The target is prophage pi2 protein 38 from Eubacteriales: MTQIELCNQLKTIGYPVAYHHFTTSPDPPYIVYIRTTDDNISSDYKVHGKFKNYQVELYTVKKDLEAERKIEEILNTIDPEYKTFEEYIQSEQMYQVVYQIKVIERR

The starting design is a 72-residue helical minibinder: NPPTIEEVARAFEEVVRELRAARGEMSYELIAATRMAQRGIRRLVKESKDPEERRRAREMAQELERVLDALQ

Structure prediction before any mutation:
């Protein structure tokens, strides 16, 4: 799966999606994703393919379980062992849900 | 609770330095630091009563935008 293919899958949810950041943030919900050098702990994974690691960030005004479900359905097809973290950002008055995934890069 | 312009500027300078040294390779820690710097800058733009602080914050926002765009 390429970076463009990941973006296209995230866009199927129907929220704005940006790589890295938005120059001007849209009204939530919105999604940001970014490639990372960190490795998810996956010591039991012995595939010869190359991996690229991403962080996917969901921003919502209120806790939004449906938005999370939509993202998680996509991520379960990509990396079912994804890590997730949640924070309420008081200064922005938004929830941030972070997903950390390892993606097999196709040749 | 609100960050000072000095705290925001220090965080901004550190993040820019780290982003340039990383040459586009983002750690989780660097991503988090970048997001925190962005939030501090935005808060100053929105909430500072000092027009000069707001101007400096907007300049930092523009420079951080340029650094991030150059690394994509």
């Amino acid at each position: 799966m390429t970076q463009i293919e990941l973006c296209n899958q995230l866009k199927t949810i129907g929220y704005p999606v940006a790589y890295h950041h938005f120059t001007t943030s849209p009204d939530p919900p919105y999604i940001v994703y970014i490639r990372t050098t960190d490795d998810n702990i996956s010591s039991d994974y012995k595939v010869h393919g190359k991996f690229k690691n991403y962080q996917v960030e969901l921003y919502t005004v209120k806790k939004d379980l449906e938005a999370e479900r939509k993202i998680e359905e996509i991520l379960n097809t990509i990396d079912p062992e994804y890590k997730t973290f949640e924070e309420y950002i008081q200064s922005e008055q938004m929830y941030q849900v972070v997903y950390q995934i390892k993606v097999i890069e196709r040749r | 609770n609100p960050p000072t312009i000095e705290e925001v500027a220090r965080a901004f300078e550190e993040v820019v330095r780290e982003l340039r040294a990383a040459r586009g390779e983002m750690s989780y820690e660097l991503i988090a630091a970048t997001r925190m710097a962005q939030r501090g800058i935005r808060r100053l733009v929105k909430e500072s009563k000092d027009p000069e602080e707001r101007r400096r914050a907007r300049e930092m926002a523009q420079e951080l935008e340029r650094v991030l765009d150059a690394l994509q």

The site spans the target's β-strands, a loop carrying His20 and His21, and a helical segment carrying Ser91 and Glu92. The strands offer hydrophobic Ile34 and Ile89 alongside acidic Glu57. The binder lays helix 2 and the preceding loop over this surface, while helix 3 meets the histidines.

All structures and binding effects described here are predicted by computation, and none has been measured. Each mutant is compared with the parent sequence, meaning the best design up to that point.

## Mutant 1

The binder edits Arg35Gly and Gln72Arg have a strongly negative predicted effect. In the parent sequence, Arg35 forms a salt bridge with target Glu57 and a hydrogen bond to the backbone of target His20, against which binder Gln72 rests. The mutant has no reliable bound structure. Glycine cannot replace arginine's side-chain bonds, a plausible cause, although Arg72 may contribute.

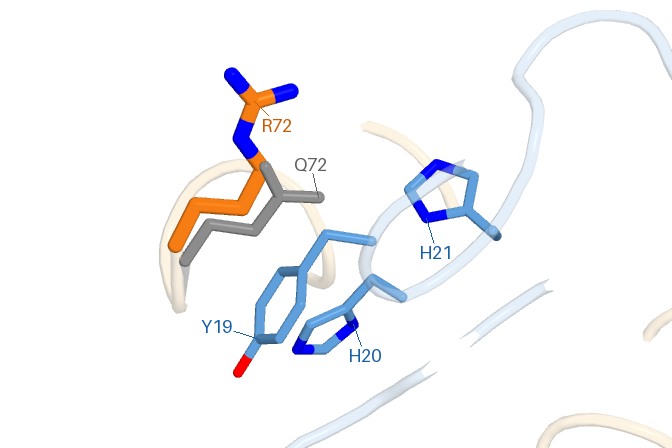
Gln72Arg is overlaid on the parent pose, with the old side chain gray, the new one orange, and target Tyr19, His20 and His21 blue. Only one of the repeated predictions is pictured each time, with dashes for its possible hydrogen bonds; the text goes by what most predictions agree on, which may be fewer bonds.

## Mutant 2

For Glu65Asn with Leu71Ala, the predicted effect is positive, and both edits enter the parent sequence. In helix 3, Glu65 hydrogen-bonds to target His21 and Thr23, whereas the shorter, neutral Asn65 simply rests against Thr23. Ala71 grazes target His20, where leucine has no lasting contact. These contacts do not explain the gain, but show that a design can improve while losing hydrogen bonds.

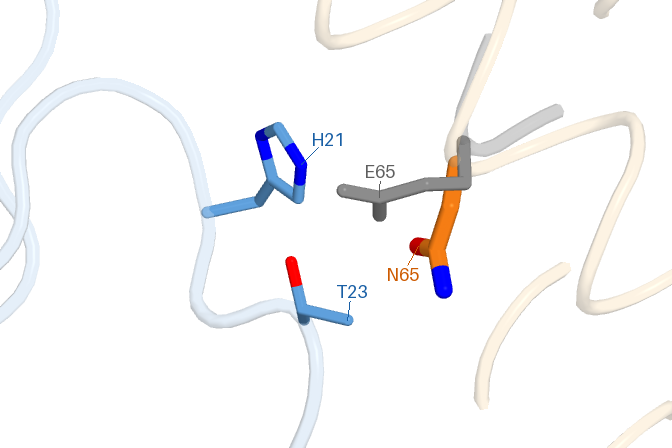
Glu65Asn is shown beside target His21 and Thr23.

## Mutant 3

Asp69Pro and Gln72Ser give a negative predicted effect. Asp69's hydrogen bond to target His21 gives way to proline packing against Tyr19 and His20. Ser72 loses glutamine's contact with His20 and only brushes target Gln3, Tyr19 and Tyr33, while binder Met26 now reaches His20. Proline lacks a backbone NH and may also unsettle the end of helix 3.

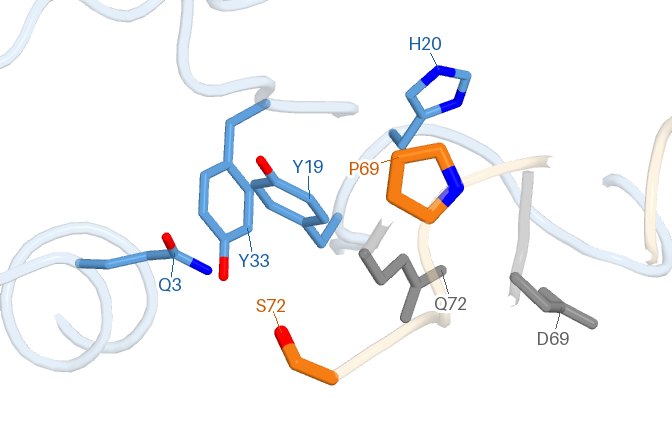
Gln72Ser and Asp69Pro appear with target Gln3, Tyr19, His20 and Tyr33, the old binder overlaid on the new pose.

## Mutant 4

Combining Tyr28Val with Lys46Arg has a positive predicted effect, so both helix 2 edits are kept. Valine gives up most of tyrosine's packing against target Thr36, Asp38, Gln55 and Gln100, and a backbone hydrogen bond to Asp38. Where Lys46 scarcely reaches target Glu92, Arg46 forms a salt bridge with it and hydrogen-bonds to the Ser91 backbone. Arginine's reach and broad charged group may account for the gain, though neither edit is tested alone.

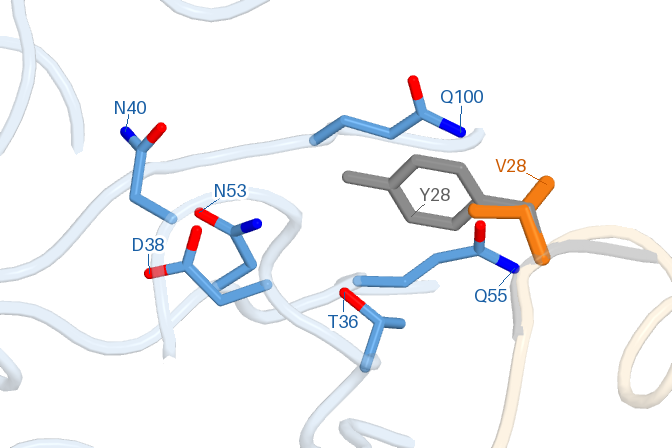
Tyr28Val is shown among target Thr36, Asp38, Asn40, Asn53, Gln55 and Gln100.

## Mutant 5

With Ser27Leu and Arg39Ile, the predicted effect is strongly negative. Beforehand, loop residue Ser27 grazes target Thr37, and Arg39 in helix 2 lies against target Ile89; afterward, the binder cannot be placed reliably. A β-branched isoleucine may fit the helix poorly, or leucine may disturb the loop.

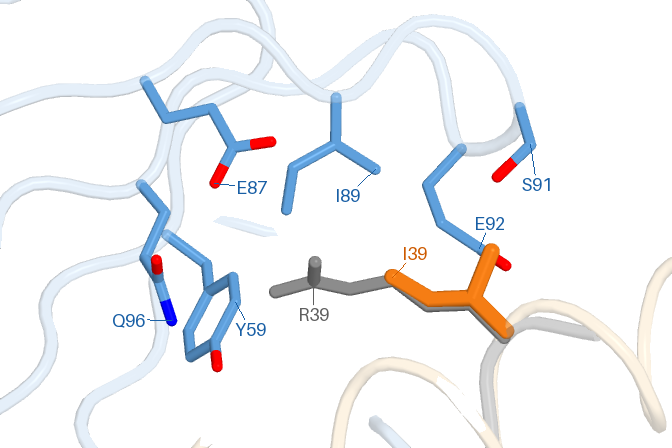
Arg39Ile is overlaid on the parent pose near target Ile89 and Glu92.

## Mutant 6

Arg39Lys and Asp69Asn produce a strongly negative predicted effect. The original residues pack against target Ile89 and hydrogen-bond to target His21, respectively, and no dependable complex emerges once they are replaced. Both edits look conservative, yet lysine lacks arginine's flat guanidinium group and asparagine lacks aspartate's charge. Either difference could matter.

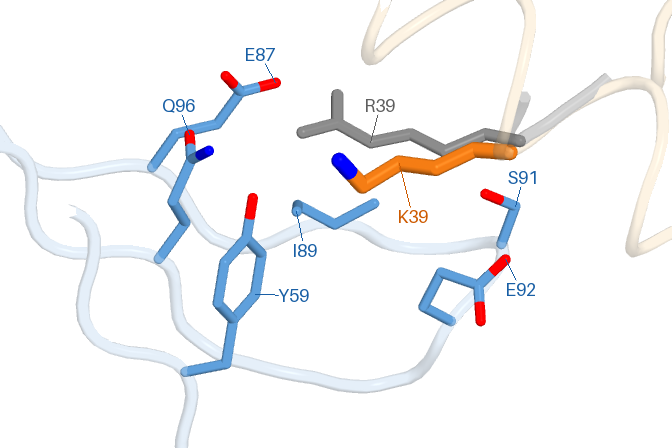
Arg39Lys is shown near target Tyr59, Ile89 and Glu92.

## Mutant 7

The predicted effect of Arg39Ala with Arg42Met is negative. Ala39 contacts target Glu92 instead of Ile89. One helical turn along, uncharged Met42 only skims Glu92, with which Arg42 forms a salt bridge. Lost packing and lost charge pairing are both reasonable explanations.

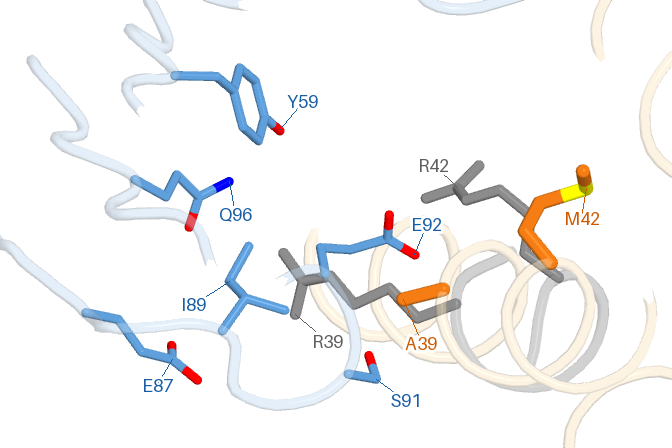
Arg39Ala and Arg42Met appear with target Ile89, Ser91 and Glu92.

## Mutant 8

The loop edits Met26Trp and Ser27Glu have a strongly negative predicted effect. Trp26 retains methionine's packing against target Ile34 and backbone pairing with Thr37, adding contact with His20 and a backbone hydrogen bond to target Arg35. That arginine also gains a salt bridge with binder Glu25, while Glu27, like serine, grazes target Thr37. The added contacts do not explain the loss; the loop may accommodate bulk or charge poorly.

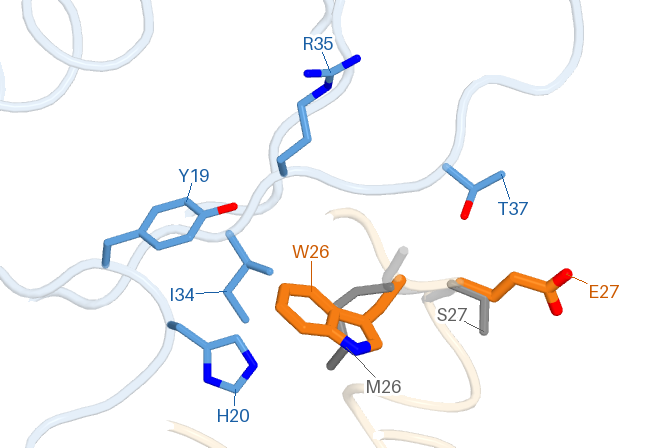
Met26Trp and Ser27Glu are shown with target His20, Ile34, Arg35 and Thr37.

## Mutant 9

When Val28His accompanies Ala71Met, the predicted effect is negative. Histidine replaces valine's light contacts with packing against target Thr36, Asp38 and Gln100, and hydrogen-bonds to Asp38 and Gln100. Met71, like alanine, only brushes target His20, and binder Gln72 gains a hydrogen bond to the target's Tyr19 backbone. The contacts leave the decline unexplained, though new polar bonds do not always repay the cost of shedding water.

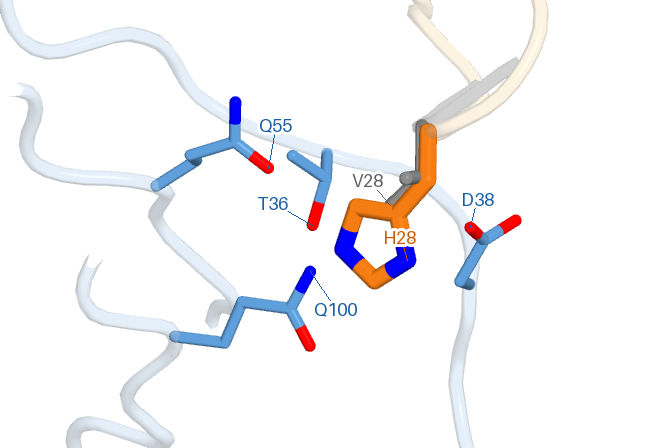
Val28His appears beside target Thr36, Asp38, Gln55 and Gln100.

## Mutant 10

Met26Leu and Ser27Thr yield a negative predicted effect. Leu26 preserves the contacts with target Ile34 and the Thr37 backbone and also meets His20, while position 27 still grazes Thr37. No lost contact accounts for the result. Branched side chains may suit this loop less well than methionine and serine.

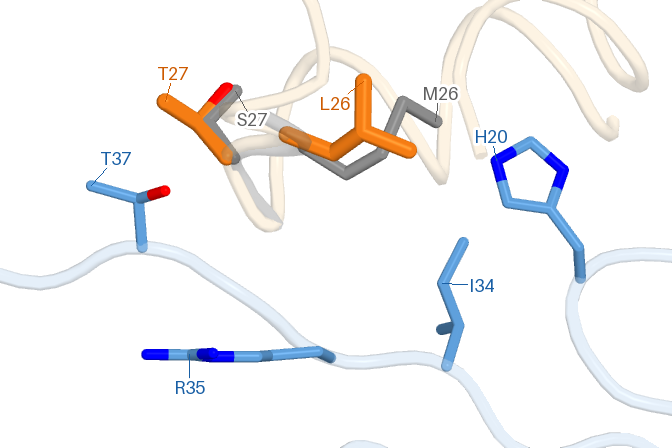
Met26Leu and Ser27Thr appear with target His20, Ile34, Arg35 and Thr37.

## Mutant 11

For Arg39His with Arg46Tyr, the predicted effect is strongly negative. His39 stays against target Ile89 and adds Glu92, and binder Arg43 now meets target Ser91. Tyr46, however, makes no lasting contact, giving up arginine's bonds to Glu92 and the Ser91 backbone. This agrees with the role suggested for Arg46 by mutant 4, without excluding a cost from His39.

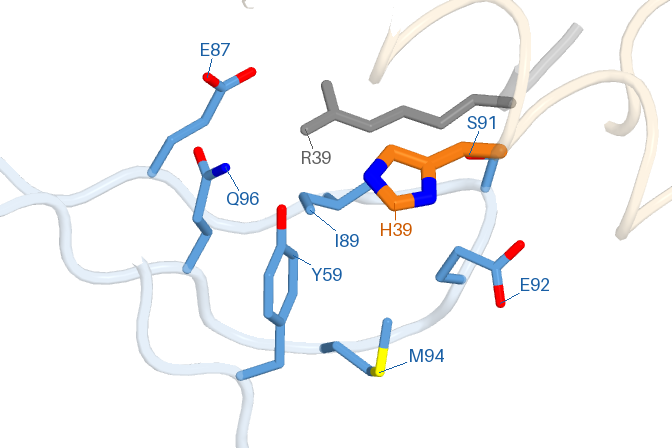
Arg39His is shown near target Ile89, Ser91 and Glu92.

## Mutant 12

Glu25Gln and Arg42Lys are roughly neutral in predicted effect, and the parent sequence stands. In the loop, Gln25 touches target Thr37 more lightly than glutamate does. Lys42 maintains the salt bridge with target Glu92 and packs against it, suggesting that either basic side chain can serve here.

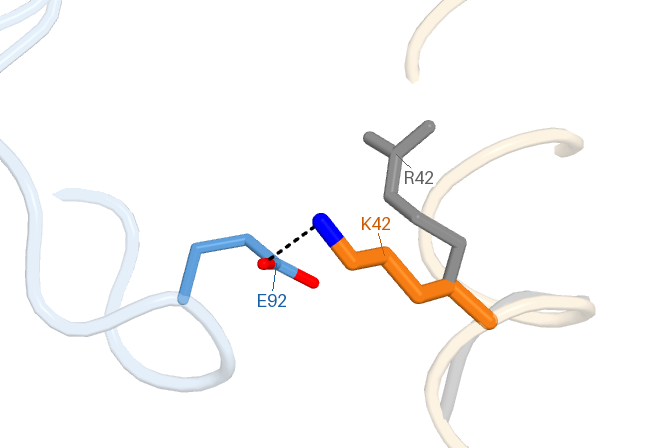
Arg42Lys is shown with target Glu92.

## Mutant 13

Pairing Arg35Leu with Arg42Lys makes the predicted effect strongly negative. No trustworthy bound arrangement remains. Because Lys42 preserves the bridge to target Glu92 in mutant 12, Leu35 is the likelier cause. Like glycine in mutant 1, leucine can neither pair with target Glu57 nor donate a side-chain hydrogen bond to the His20 backbone.

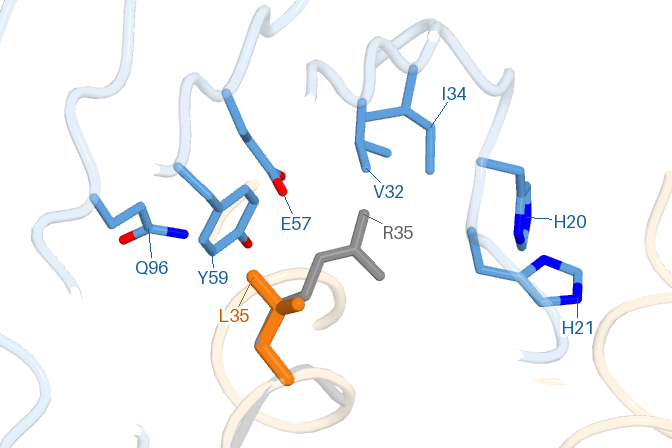
Arg35Leu is overlaid on the parent pose near target His20, Ile34 and Glu57.

## Mutant 14

Ile31Gln and Arg39Leu together have a strongly negative predicted effect. In the parent sequence, these helix 2 positions cover target Ile34 and Ile89, respectively; the mutant's placement is too uncertain to assign contacts. Polar glutamine is probably a poor partner for hydrophobic Ile34, although Leu39 may share the responsibility.

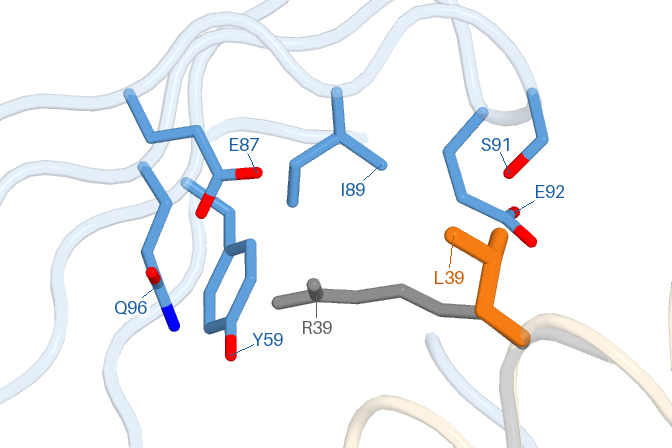
Arg39Leu is overlaid on the parent pose near target Tyr59, Ile89 and Glu92.

## Mutant 15

The predicted effect of Gln38Arg with Gln72Leu is about neutral, and neither is kept. Gln38 in helix 2 only brushes target His21, whereas arginine lies against it and hydrogen-bonds to the Phe22 backbone. Terminal Leu72 retains contact with target His20 and adds Tyr19. Binder Asp69 loses its hydrogen bond to His21, perhaps offsetting these additions.

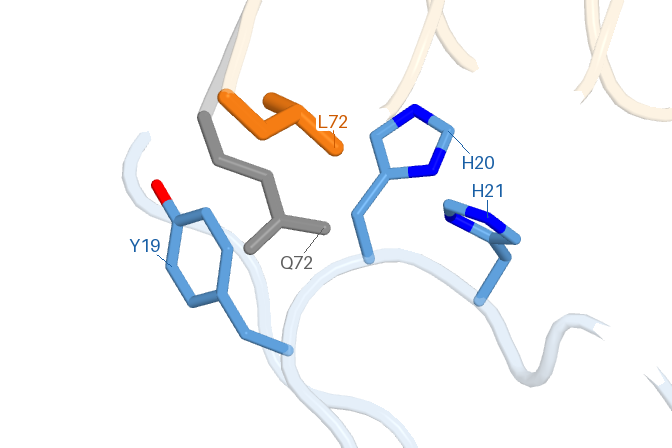
Gln72Leu appears beside target Tyr19, His20 and His21.

## Mutant 16

With Leu68Ile and Asp69Glu, the predicted effect is negative. Ile68 contacts target His20 and His21 as leucine does, but Glu69 loses aspartate's hydrogen bond to His21. Glutamate may be too long for that geometry, and isoleucine's lower helix propensity could add a cost.

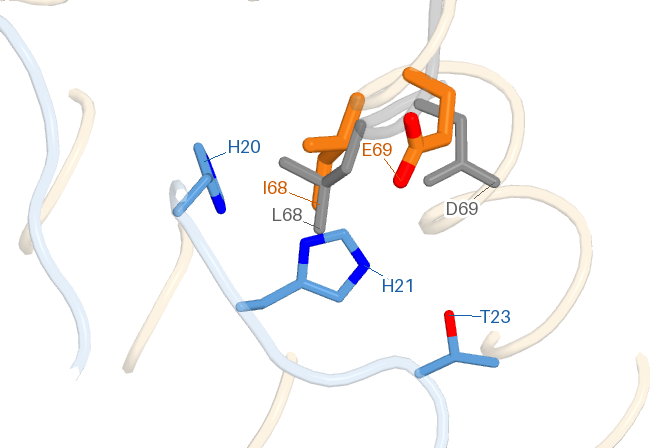
Leu68Ile and Asp69Glu are shown with target His20, His21 and Thr23.

## Mutant 17

Gln38Ser and Ala71Asn have a positive predicted effect and join the parent sequence. Ser38 gives up glutamine's faint contact with target His21, and Asn71 grazes target His20 just as alanine does. The contacts offer no clear explanation, although a smaller residue at position 38 might leave more room for the target's histidine loop.

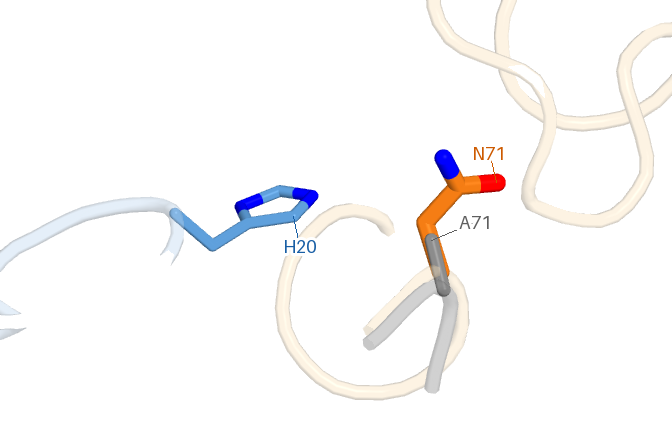
Ala71Asn appears next to target His20.

## Mutant 18

Ile31Val with Arg39Phe has essentially no predicted effect, leaving the parent sequence unchanged. Val31 preserves the hydrophobic contact with target Ile34. Phe39 covers target Ile89, as arginine does, and extends to Tyr59, Glu92 and Met94. Binder Arg42 gains a hydrogen bond to target Ser25, while binder Arg43 and Asn65 meet target Ser91 and Thr23, respectively. Position 39 thus appears able to work without a charge, perhaps because a ring offers a broad, flat packing surface.

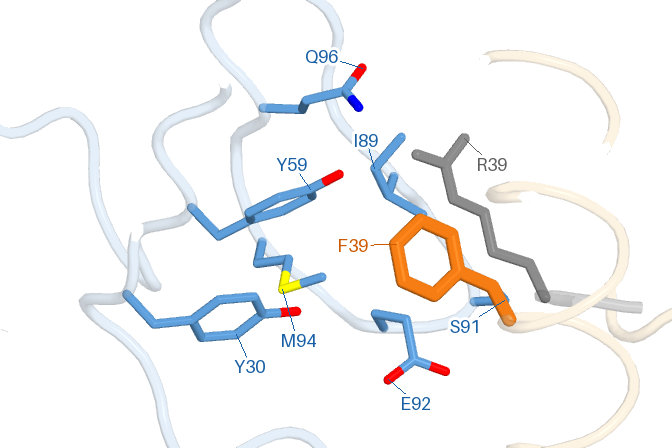
Arg39Phe is shown among target Tyr59, Ile89, Glu92 and Met94.

## The final design

The best design overall is mutant 17: NPPTIEEVARAFEEVVRELRAARGEMSVELIAATRMASRGIRRLVRESKDPEERRRAREMAQELNRVLDANQ

It differs from the start by Tyr28Val, Gln38Ser, Lys46Arg, Glu65Asn and Leu71Asn, the last by way of alanine. Their combined predicted effect is strongly positive, and the interface is modelled with confidence.

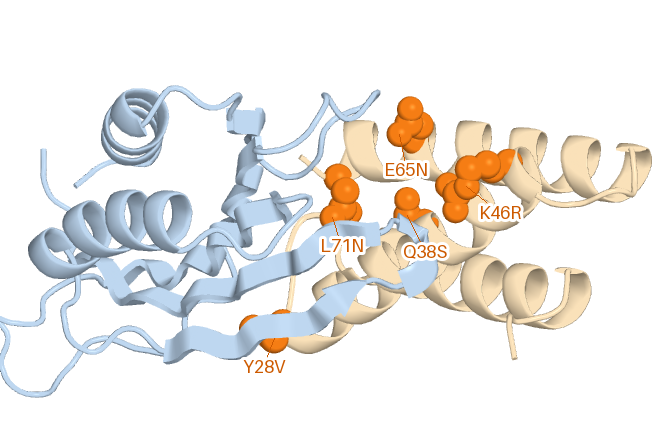
The final complex shows the target in pale blue, the binder in pale orange, and side chains that differ from the start as orange spheres.

## What the target wants

The predictions favor basic residues on helix 2 facing the target's acids: Arg35 for Glu57 and the His20 backbone, arginine or lysine at 42 for Glu92, and Arg46 for Glu92 and the Ser91 backbone. They favor hydrophobic cover for target Ile34 from binder Met26 and isoleucine or valine at 31, with the Met26 backbone paired to target Thr37. Arginine or phenylalanine at 39 covers target Ile89. Binder Leu68 and Gln72 lie against the target's histidines, and the short Asp69 hydrogen-bonds to His21.

Modest side chains are favored at binder positions 28, 38, 65 and 71, where extra contacts appear unnecessary. Because the edits come in pairs, individual preferences remain inferences. With that caution, the predictions argue against replacing binder Arg35 or Asp69, removing the charge at 42 or 46, making position 31 polar, or putting bulky or branched residues at 26 and 27.